# Fitting a nanobody to a mycobacterial YCII-related protein

The chemical problem at this site is that greasy and charged surfaces sit side by side. The target, a YCII-related domain-containing protein from Mycobacterium, presents a helical stretch where phenylalanine and leucine lie among aspartates, next to loops bearing a proline, a glutamate and exposed backbone. A binder has to cover the nonpolar parts while leaving the polar groups either a partner or access to water.

Target sequence: MSTSAHQSALGVGHEVLYFVFSELAGQEPDAIFARLDDHLKFLSQLSSDGILVMGGPLETAEGANSGNGIYVVRAESLAAAEQIVARDPLHQSGIRIPRVNRWNRKKDWSTLPGPGERPWSS

Starting nanobody: QVQLVESGGGLVQAGGSLRLSCAASGYTFVFYWMGWYRQAPGKERELVAGIRDDGITKYYADSVKGRFTISRDNAKNTVYLQMNSLKPEDTAVYYCAAVKDRGYGAMYWGQGTQVTVSS

In silico complex, binder last:
């Protein structure tokens, strides 16, 4: 049971990652600039360590800075991912609050061979 | 290639005023978030005030609200910090900062200017 914690139960076409939704804790969006430099250094270090997969800031529907962001990390478990994410300066300062979920990233979008059975065929 | 040069710092008595300027060069100013930070000896650098590229949306730390005013003049590529009712605890090196692409891009720092408020 526990030895497959980082393998997807959905099979080899999926990869287990940890999705981080990092939202403002009620501050104005520009409050993030108080720790932005430290936050970017933190993410850069995670990238250098092979931990950070992707991420970036979110905009409002009007194209403005929302103050929120997302990123995806590799970790051995949800608890390990939560420990990594807790070190983010924007989370430590209380400017943002993270929500971390185990994410079964689908890597293979091909269908089984056969006419008329492809789900994305038009 | 982005250069930020602060000026206007100095020694002032408590209750006095100073106006800091930050001249930006080597790029197009209009799409930058601009901010003022300060760092007192033995303390971490803190965000004091910020202004978006629209020139309207502003941020102030609680410790300076009502006393400090940030503004920008896009024609002069300059951001200002008007500091009124200065207190000894405002003593710090003040840094101008710019964040490219309306806050999404690279961050650049000036060299800093000393503000000293005496009692």
């Amino acid at each position: 049971m526990s030895t497959s914690a980082h393998q997807s139960a959905l099979g080899v076409g999926h990869e287990v990652l940890y999705f981080v939704f990092s939202e403002l804790a009620g501050q104005e969006p520009d409050a993030i600039f108080a720790r932005l430099d430290d936050h970017l250094k933190f993410l850069s270090q995670l990238s250098s360590d092979g931990i950070l997969v992707m991420g970036g800031p979110l905009e409002t529907a009007e194209g403005a800075n929302s103050g929120n962001g997302i990123y995806v990390v590799r970790a051995e478990s949800l608890a390990a991912a939560e420990q990594i994410v807790a070190r983010d300066p924007l989370h430590q300062s209380g400017i943002r609050i993270p929500r971390v979920n185990r994410w079964n990233r689908k890597k293979d979008w091909s269908t089984l061979p056969g006419p008329g059975e492809r789900p994305w065929s038009s | 290639q982005v250069q930020l040069v602060e000026s206007g710092g100095g020694l002032v008595q408590a209750g006095g005023s100073l106006r800091l300027s930050c001249a930006a060069s080597g790029y197009t100013f209009v799409f930058y978030w601009m901010g003022w930070y300060r760092q007192a000896p033995g303390k971490e650098r803190e965000l004091v005030a910020g202004i978006r590229d629209d020139g309207i949306t502003k941020y102030y730390a609680d410790s300076v609200k009502g006393r400090f005013t940030i503004s920008r003049d896009n024609a002069k590529n300059t951001v200002y910090l008007q500091m009124n009712s200065l207190k000894p605890e405002d003593t710090a090196v003040y840094y101008c900062a710019a964040v490219k692409d309306r806050g999404y891009g690279a961050m650049y720092w000036g060299q800093g200017t000393q503000v000293t408020v005496s009692s």

All structures and binding outcomes here are predictions from a modeled interface, not measurements. Numbering runs sequentially along each chain and follows no antibody scheme.

At the start, the binder's Trp33 (CDR1), Arg52 and Tyr59 (both CDR2) gather around target Asp30. Framework residues Tyr37 and Leu47 join Trp33 and CDR3's Val99 at target Phe33, while binder Met107 and Trp109 lie against target Asp37. Binder Tyr104 reaches the loops. Each design is compared with the baseline, meaning the best design so far.

## R52A+Y59I

Once R52A+Y59I is introduced, the nanobody is predicted to become a weaker binder. In the baseline, Arg52 forms a salt bridge with target Asp30, and Tyr59 rests on target Asp30 and Ala31. Alanine cannot keep that charge pair, which is a plausible cause, but the variant has no reliable pose and the two mutations cannot be separated. Neither is kept.

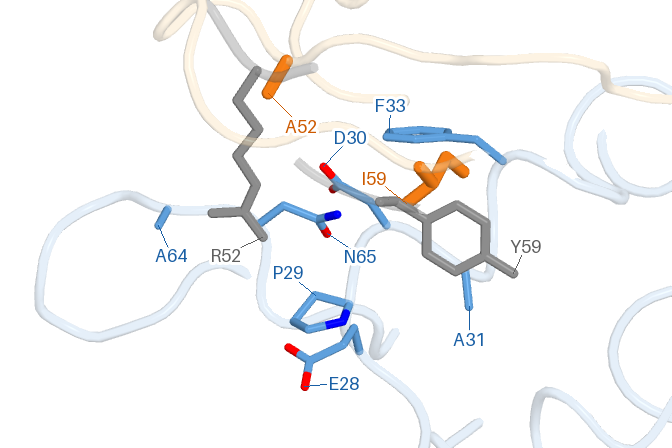
R52A+Y59I near target Asp30, Ala31 and Phe33, with old side chains in gray, new ones in orange and target residues in blue. Here and below, any dashes link polar atoms that lie close in one sampled model; the text follows the consensus of the predictions, so the two can differ.

## R52K+V99L

In the R52K+V99L variant, the modeled association with the target is weaker than in the baseline. Lysine keeps the charge facing target Asp30 but lacks arginine's forked hydrogen-bonding group, and leucine adds bulk where Val99 meets target Phe33 and Leu36. Either could be responsible, and the new contacts are too uncertain to decide. The starting design stays.

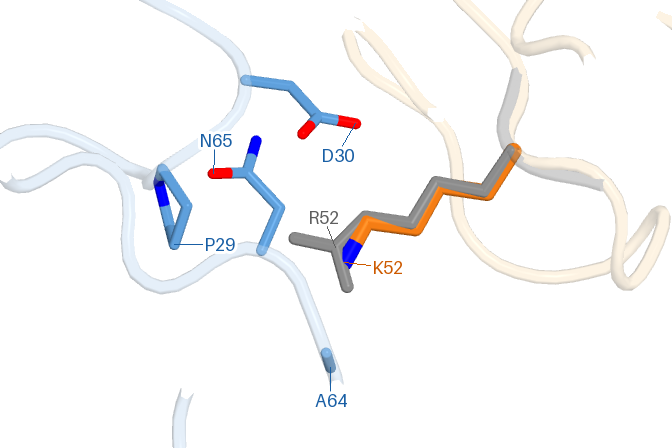
R52K, laid onto the earlier pose, near target Pro29, Asp30, Ala64 and Asn65.

## Y59L+Y104Q

Y59L+Y104Q yields a binder expected to grip the target more firmly than the baseline does. Leu59 keeps contact with target Asp30 but lets go of Ala31. Gln104 stays on target Pro57, giving up the tyrosine's packing against Glu59 and Asn65 and its hydrogen bonds to the Ala64 and Asn65 backbone.

The gains appear elsewhere. Binder Tyr32 now lies against target Asn65 and bonds to its backbone, and binder Arg102 bonds to the backbone of target Gly63, although Leu47 loses target Phe33 and Val99 loses target Leu36. Perhaps smaller side chains let their neighbors settle onto the target loops. The pair becomes the baseline.

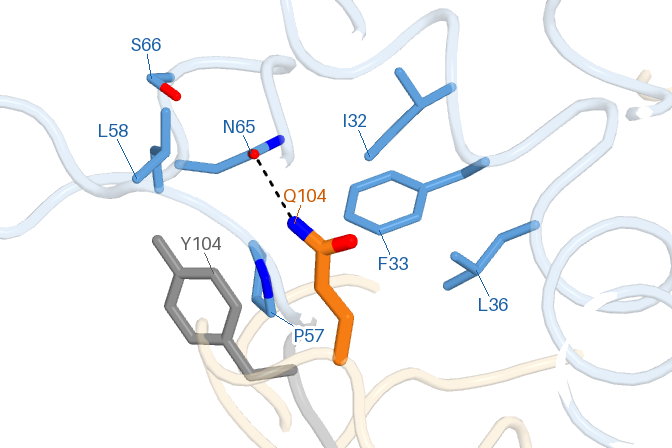
Y104Q among target Phe33, Leu36, Pro57 and Asn65.

## R52K+R102V

Consider R52K+R102V, which worsens predicted binding. Both baseline arginines make salt bridges, Arg52 to target Asp30 and CDR3's Arg102 to target Glu59, and the latter also contacts Gly63 and Ala64. Valine cannot pair with an acid, but R52K has already appeared in a weaker design, and no dependable pose helps divide the blame. Both are dropped.

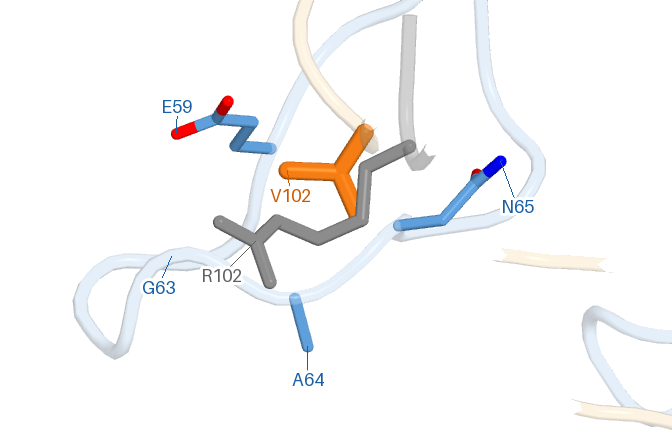
R102V beside target Glu59, Gly63, Ala64 and Asn65.

## Q104G+M107A

Next to the baseline, the Q104G+M107A variant is predicted to bind far worse. These CDR3 mutations strip away the side chains covering target Pro57 (Gln104) and target Leu36 and Asp37 (Met107). The variant cannot be placed with confidence, but lost packing and a floppier loop are reasonable suspects. The baseline stands.

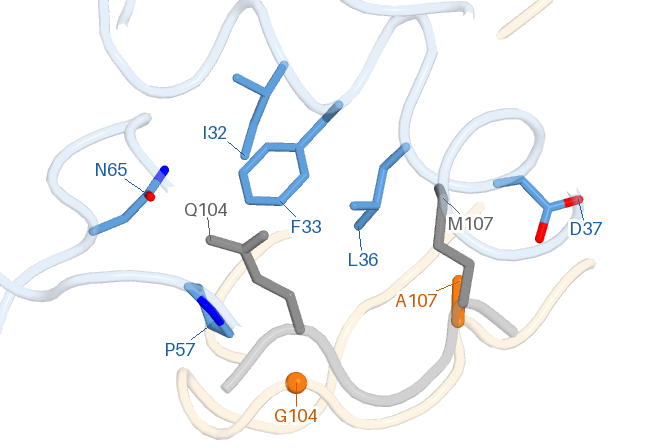
Q104G+M107A, laid onto the earlier pose, with target Phe33, Leu36, Asp37 and Pro57.

## L59V+Q104R

When binding is computed for L59V+Q104R, the pair hurts it badly. Valine has less reach than the Leu59 that touches target Asp30, and arginine puts a long, charged chain where Gln104 meets target Pro57. Poor fit at either spot is only an inference, since no clear pose emerges. Neither mutation goes forward.

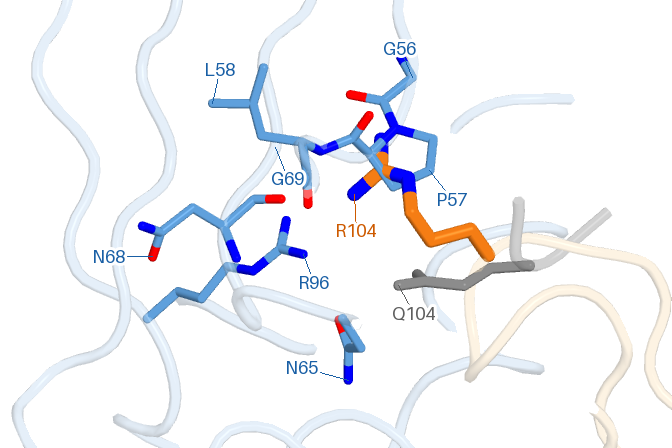
Q104R, laid onto the earlier pose, near target Pro57, Asn65 and Arg96.

## R52G+R102K

With R52G+R102K introduced, the nanobody becomes a much weaker binder in the model. Glycine removes the side chain that pairs with target Asp30, while lysine could in principle still pair with target Glu59. The new geometry is unresolved, and the pair is discarded. Alanine, lysine and glycine at binder position 52 all accompany losses, which suggests that arginine matters there, though each comes with a second mutation.

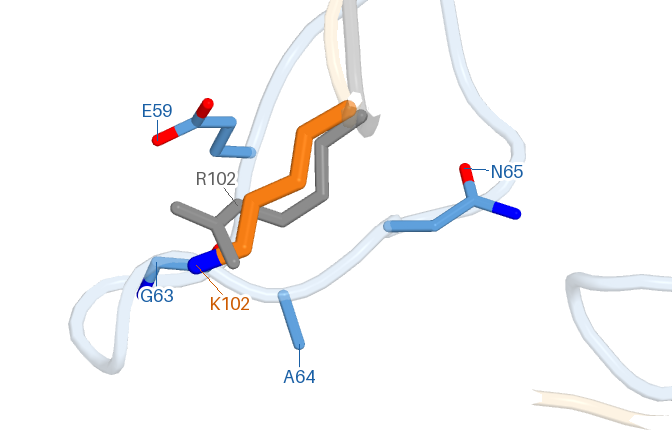
R102K beside target Glu59, Gly63, Ala64 and Asn65.

## G103S

In the G103S variant, predicted binding is stronger than in the baseline. Gly103 in CDR3 has no lasting contact with the target, and serine only grazes target Pro57, but the neighboring Gln104 gains packing against target Phe33. The benefit may therefore be indirect: serine allows fewer backbone shapes than glycine and could steady the loop in a useful one. G103S joins the baseline.

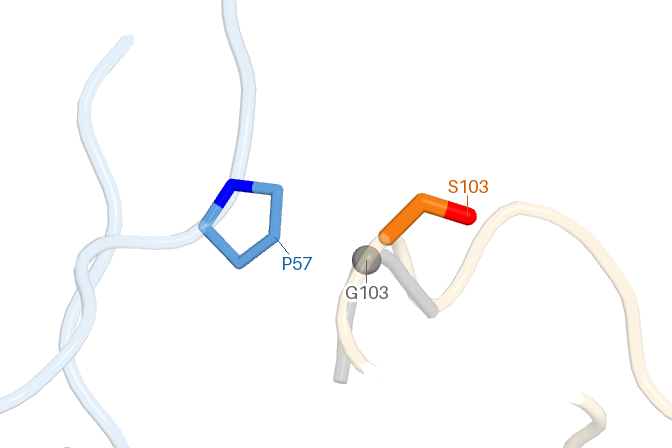
G103S next to target Pro57.

## S103F

S103F yields a binder expected to hold the target far less firmly than the baseline does. Where serine only brushes target Pro57, the phenyl ring sits against both Pro57 and Glu59. However, binder Tyr32 loses its hydrogen bond to the target Asn65 backbone, and Gln104 comes off target Phe33. The ring seems to win its own contacts at the expense of more valuable ones, so Ser103 stays.

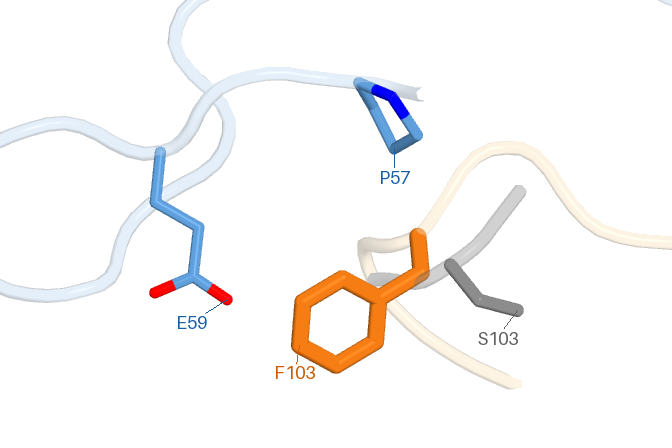
S103F with target Pro57 and Glu59.

## R102T+G105D

Consider R102T+G105D, which greatly improves predicted binding. In this baseline, Arg102 lies against target Glu59 and Gly63 and bonds to the Gly63 backbone, without its earlier salt bridge. Thr102 instead hydrogen-bonds to Glu59 and packs against it and Ala64, so a short hydroxyl side chain may suit this loop better.

Asp105, also in CDR3, only skims target Leu40, as the glycine does. It could still influence loop shape, so the credit belongs to the pair, and both enter the baseline.

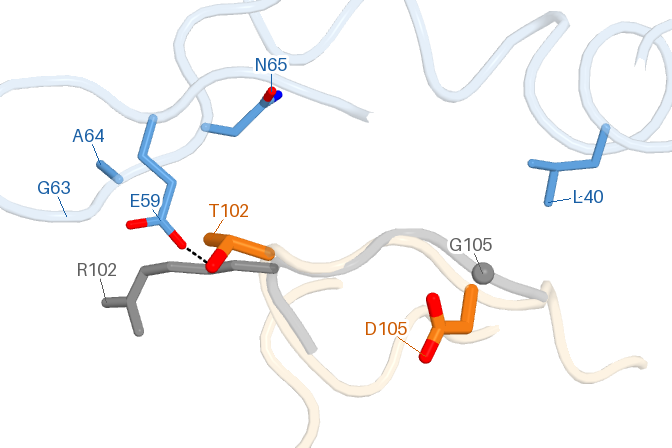
R102T+G105D with target Leu40, Glu59, Gly63 and Ala64.

## D54N+V99I

Compared with the baseline, the D54N+V99I variant is predicted to bind much worse. Position 54 in CDR2 makes no stable contact before or after, whereas Ile99 loses valine's hold on target Phe33. The whole binder shifts, breaking the Arg52 salt bridge to target Asp30, the Met107 contact with target Leu36 and the Trp109 hydrogen bond to target Asp37. Extra bulk at position 99 may be what dislodges it. Neither mutation is kept.

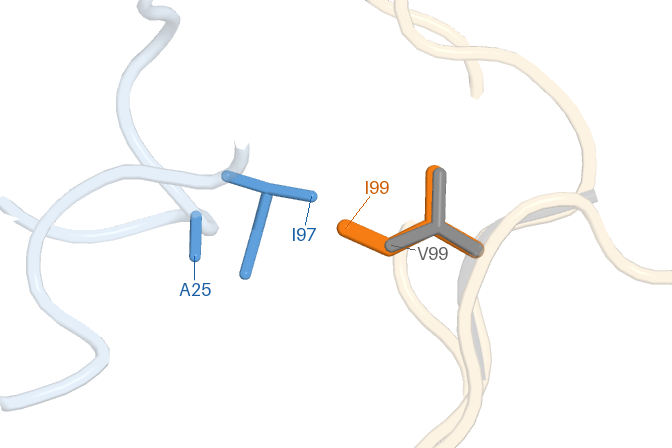
V99I, with the old binder laid onto the new pose, near target Ala25 and Ile97.

## G55M

Binding is computed for G55M, which neither helps nor hurts appreciably. Neither glycine nor methionine at this CDR2 position keeps in touch with the target, so the added nonpolar chain apparently has nothing to cover. The baseline retains Gly55.

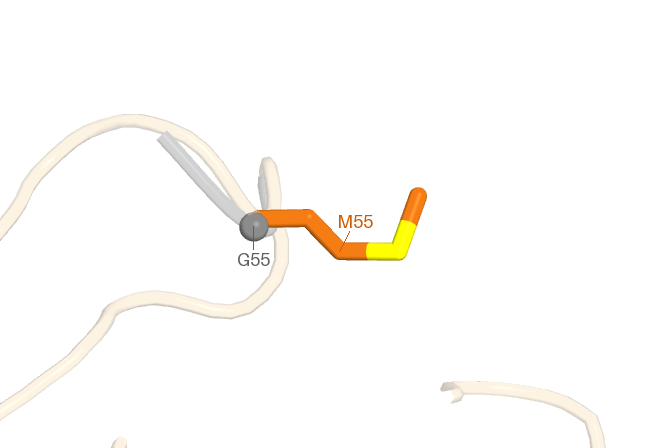
G55M, with no target residue close enough to be drawn.

## V99I

Once V99I is introduced alone, the nanobody is predicted to become a far weaker binder. Isoleucine still meets target Phe33, but binder Leu59 loses target Ala31 and Gln104 loses target Leu36, both contacts present in the current baseline. One extra carbon in a snug spot may prop the surfaces apart. This mutation could thus account for the D54N+V99I result by itself, and Val99 stays.

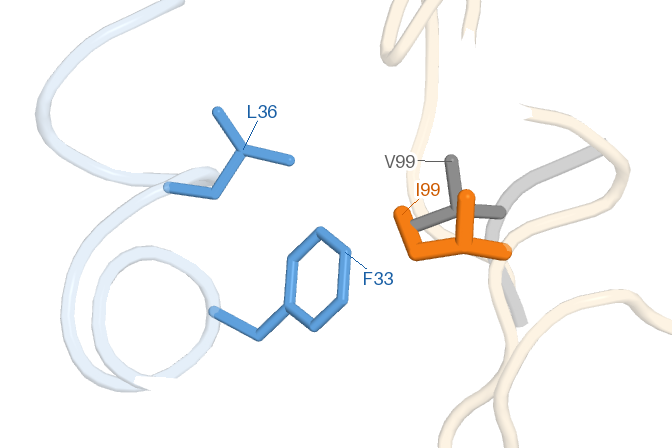
V99I beside target Phe33 and Leu36.

## D53R+V99I

In the D53R+V99I variant, modeled binding is much weaker than in the baseline. Asp53 in CDR2 has no regular partner on the target, and the variant gives no trustworthy pose in which to judge the arginine. The simplest reading is that Ile99 again fits poorly at target Phe33 and the charge reversal does not rescue it. Both are set aside.

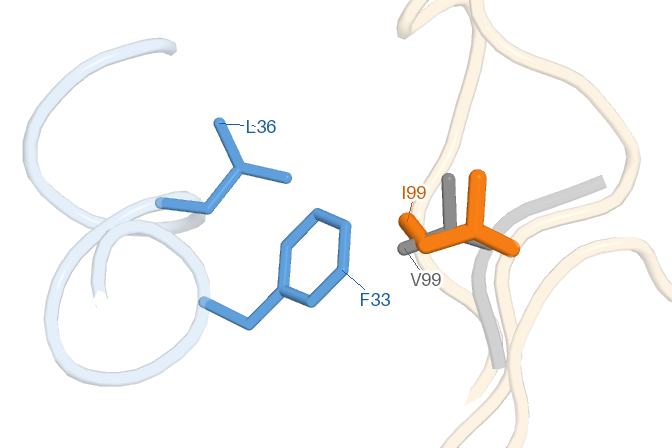
V99I in this design, with target Phe33 and Leu36.

## W33V+M107H

W33V+M107H yields a binder expected to grip far less firmly than the baseline. Binder Trp33 spans target Asp30 and Phe33, and Met107 lies across target Phe33, Leu36 and Asp37. Valine cannot cover the area of an indole, and histidine is stiffer and more polar than methionine. Either might spoil the packing around target Phe33, though the variant's placement is uncertain. The baseline is unchanged.

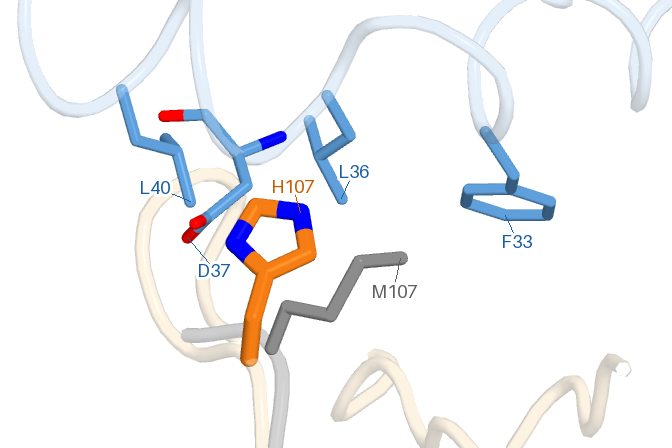
M107H, laid onto the earlier pose, near target Phe33, Leu36, Asp37 and Leu40.

## What this target wants

The best design carries Y59L+R102T+G103S+Y104Q+G105D. It is predicted to bind far better than the starting nanobody, and its interface is modeled with confidence.

Final sequence: QVQLVESGGGLVQAGGSLRLSCAASGYTFVFYWMGWYRQAPGKERELVAGIRDDGITKLYADSVKGRFTISRDNAKNTVYLQMNSLKPEDTAVYYCAAVKDTSQDAMYWGQGTQVTVSS

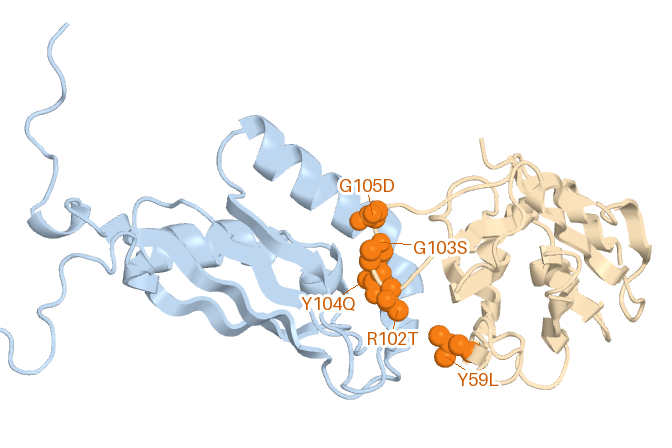
The final complex, with the target in pale blue, the binder in pale orange and side chains that differ from the start as orange spheres.

The predictions favor a close-fitting collar around target Phe33, built from binder Tyr32, Trp33, Val99, Gln104 and Met107. That means aromatic rings at 32 and 33, a compact valine at 99 and a flexible nonpolar chain at 107. Binder Leu47 and Leu59 extend the packing to target Ala34 and Ala31, and Tyr37 bonds to the target Phe33 backbone.

They also favor a partner for each of the site's acids: binder Arg52 for target Asp30, Trp109 for Asp37, and Thr102 (tested together with Asp105) for Glu59. Modest polar side chains suit binder positions 102 to 104, with Gln104 reaching target Leu36 and Pro57 and joining Tyr32 in hydrogen bonding to target Asn65.

The clearest things to avoid are isoleucine at 99 and phenylalanine at 103, since each alone sharply weakens predicted binding while still touching the target. Paired mutations argue more tentatively against leucine at 99, glycine or arginine at 104, and replacing Trp33, Arg52 or Met107.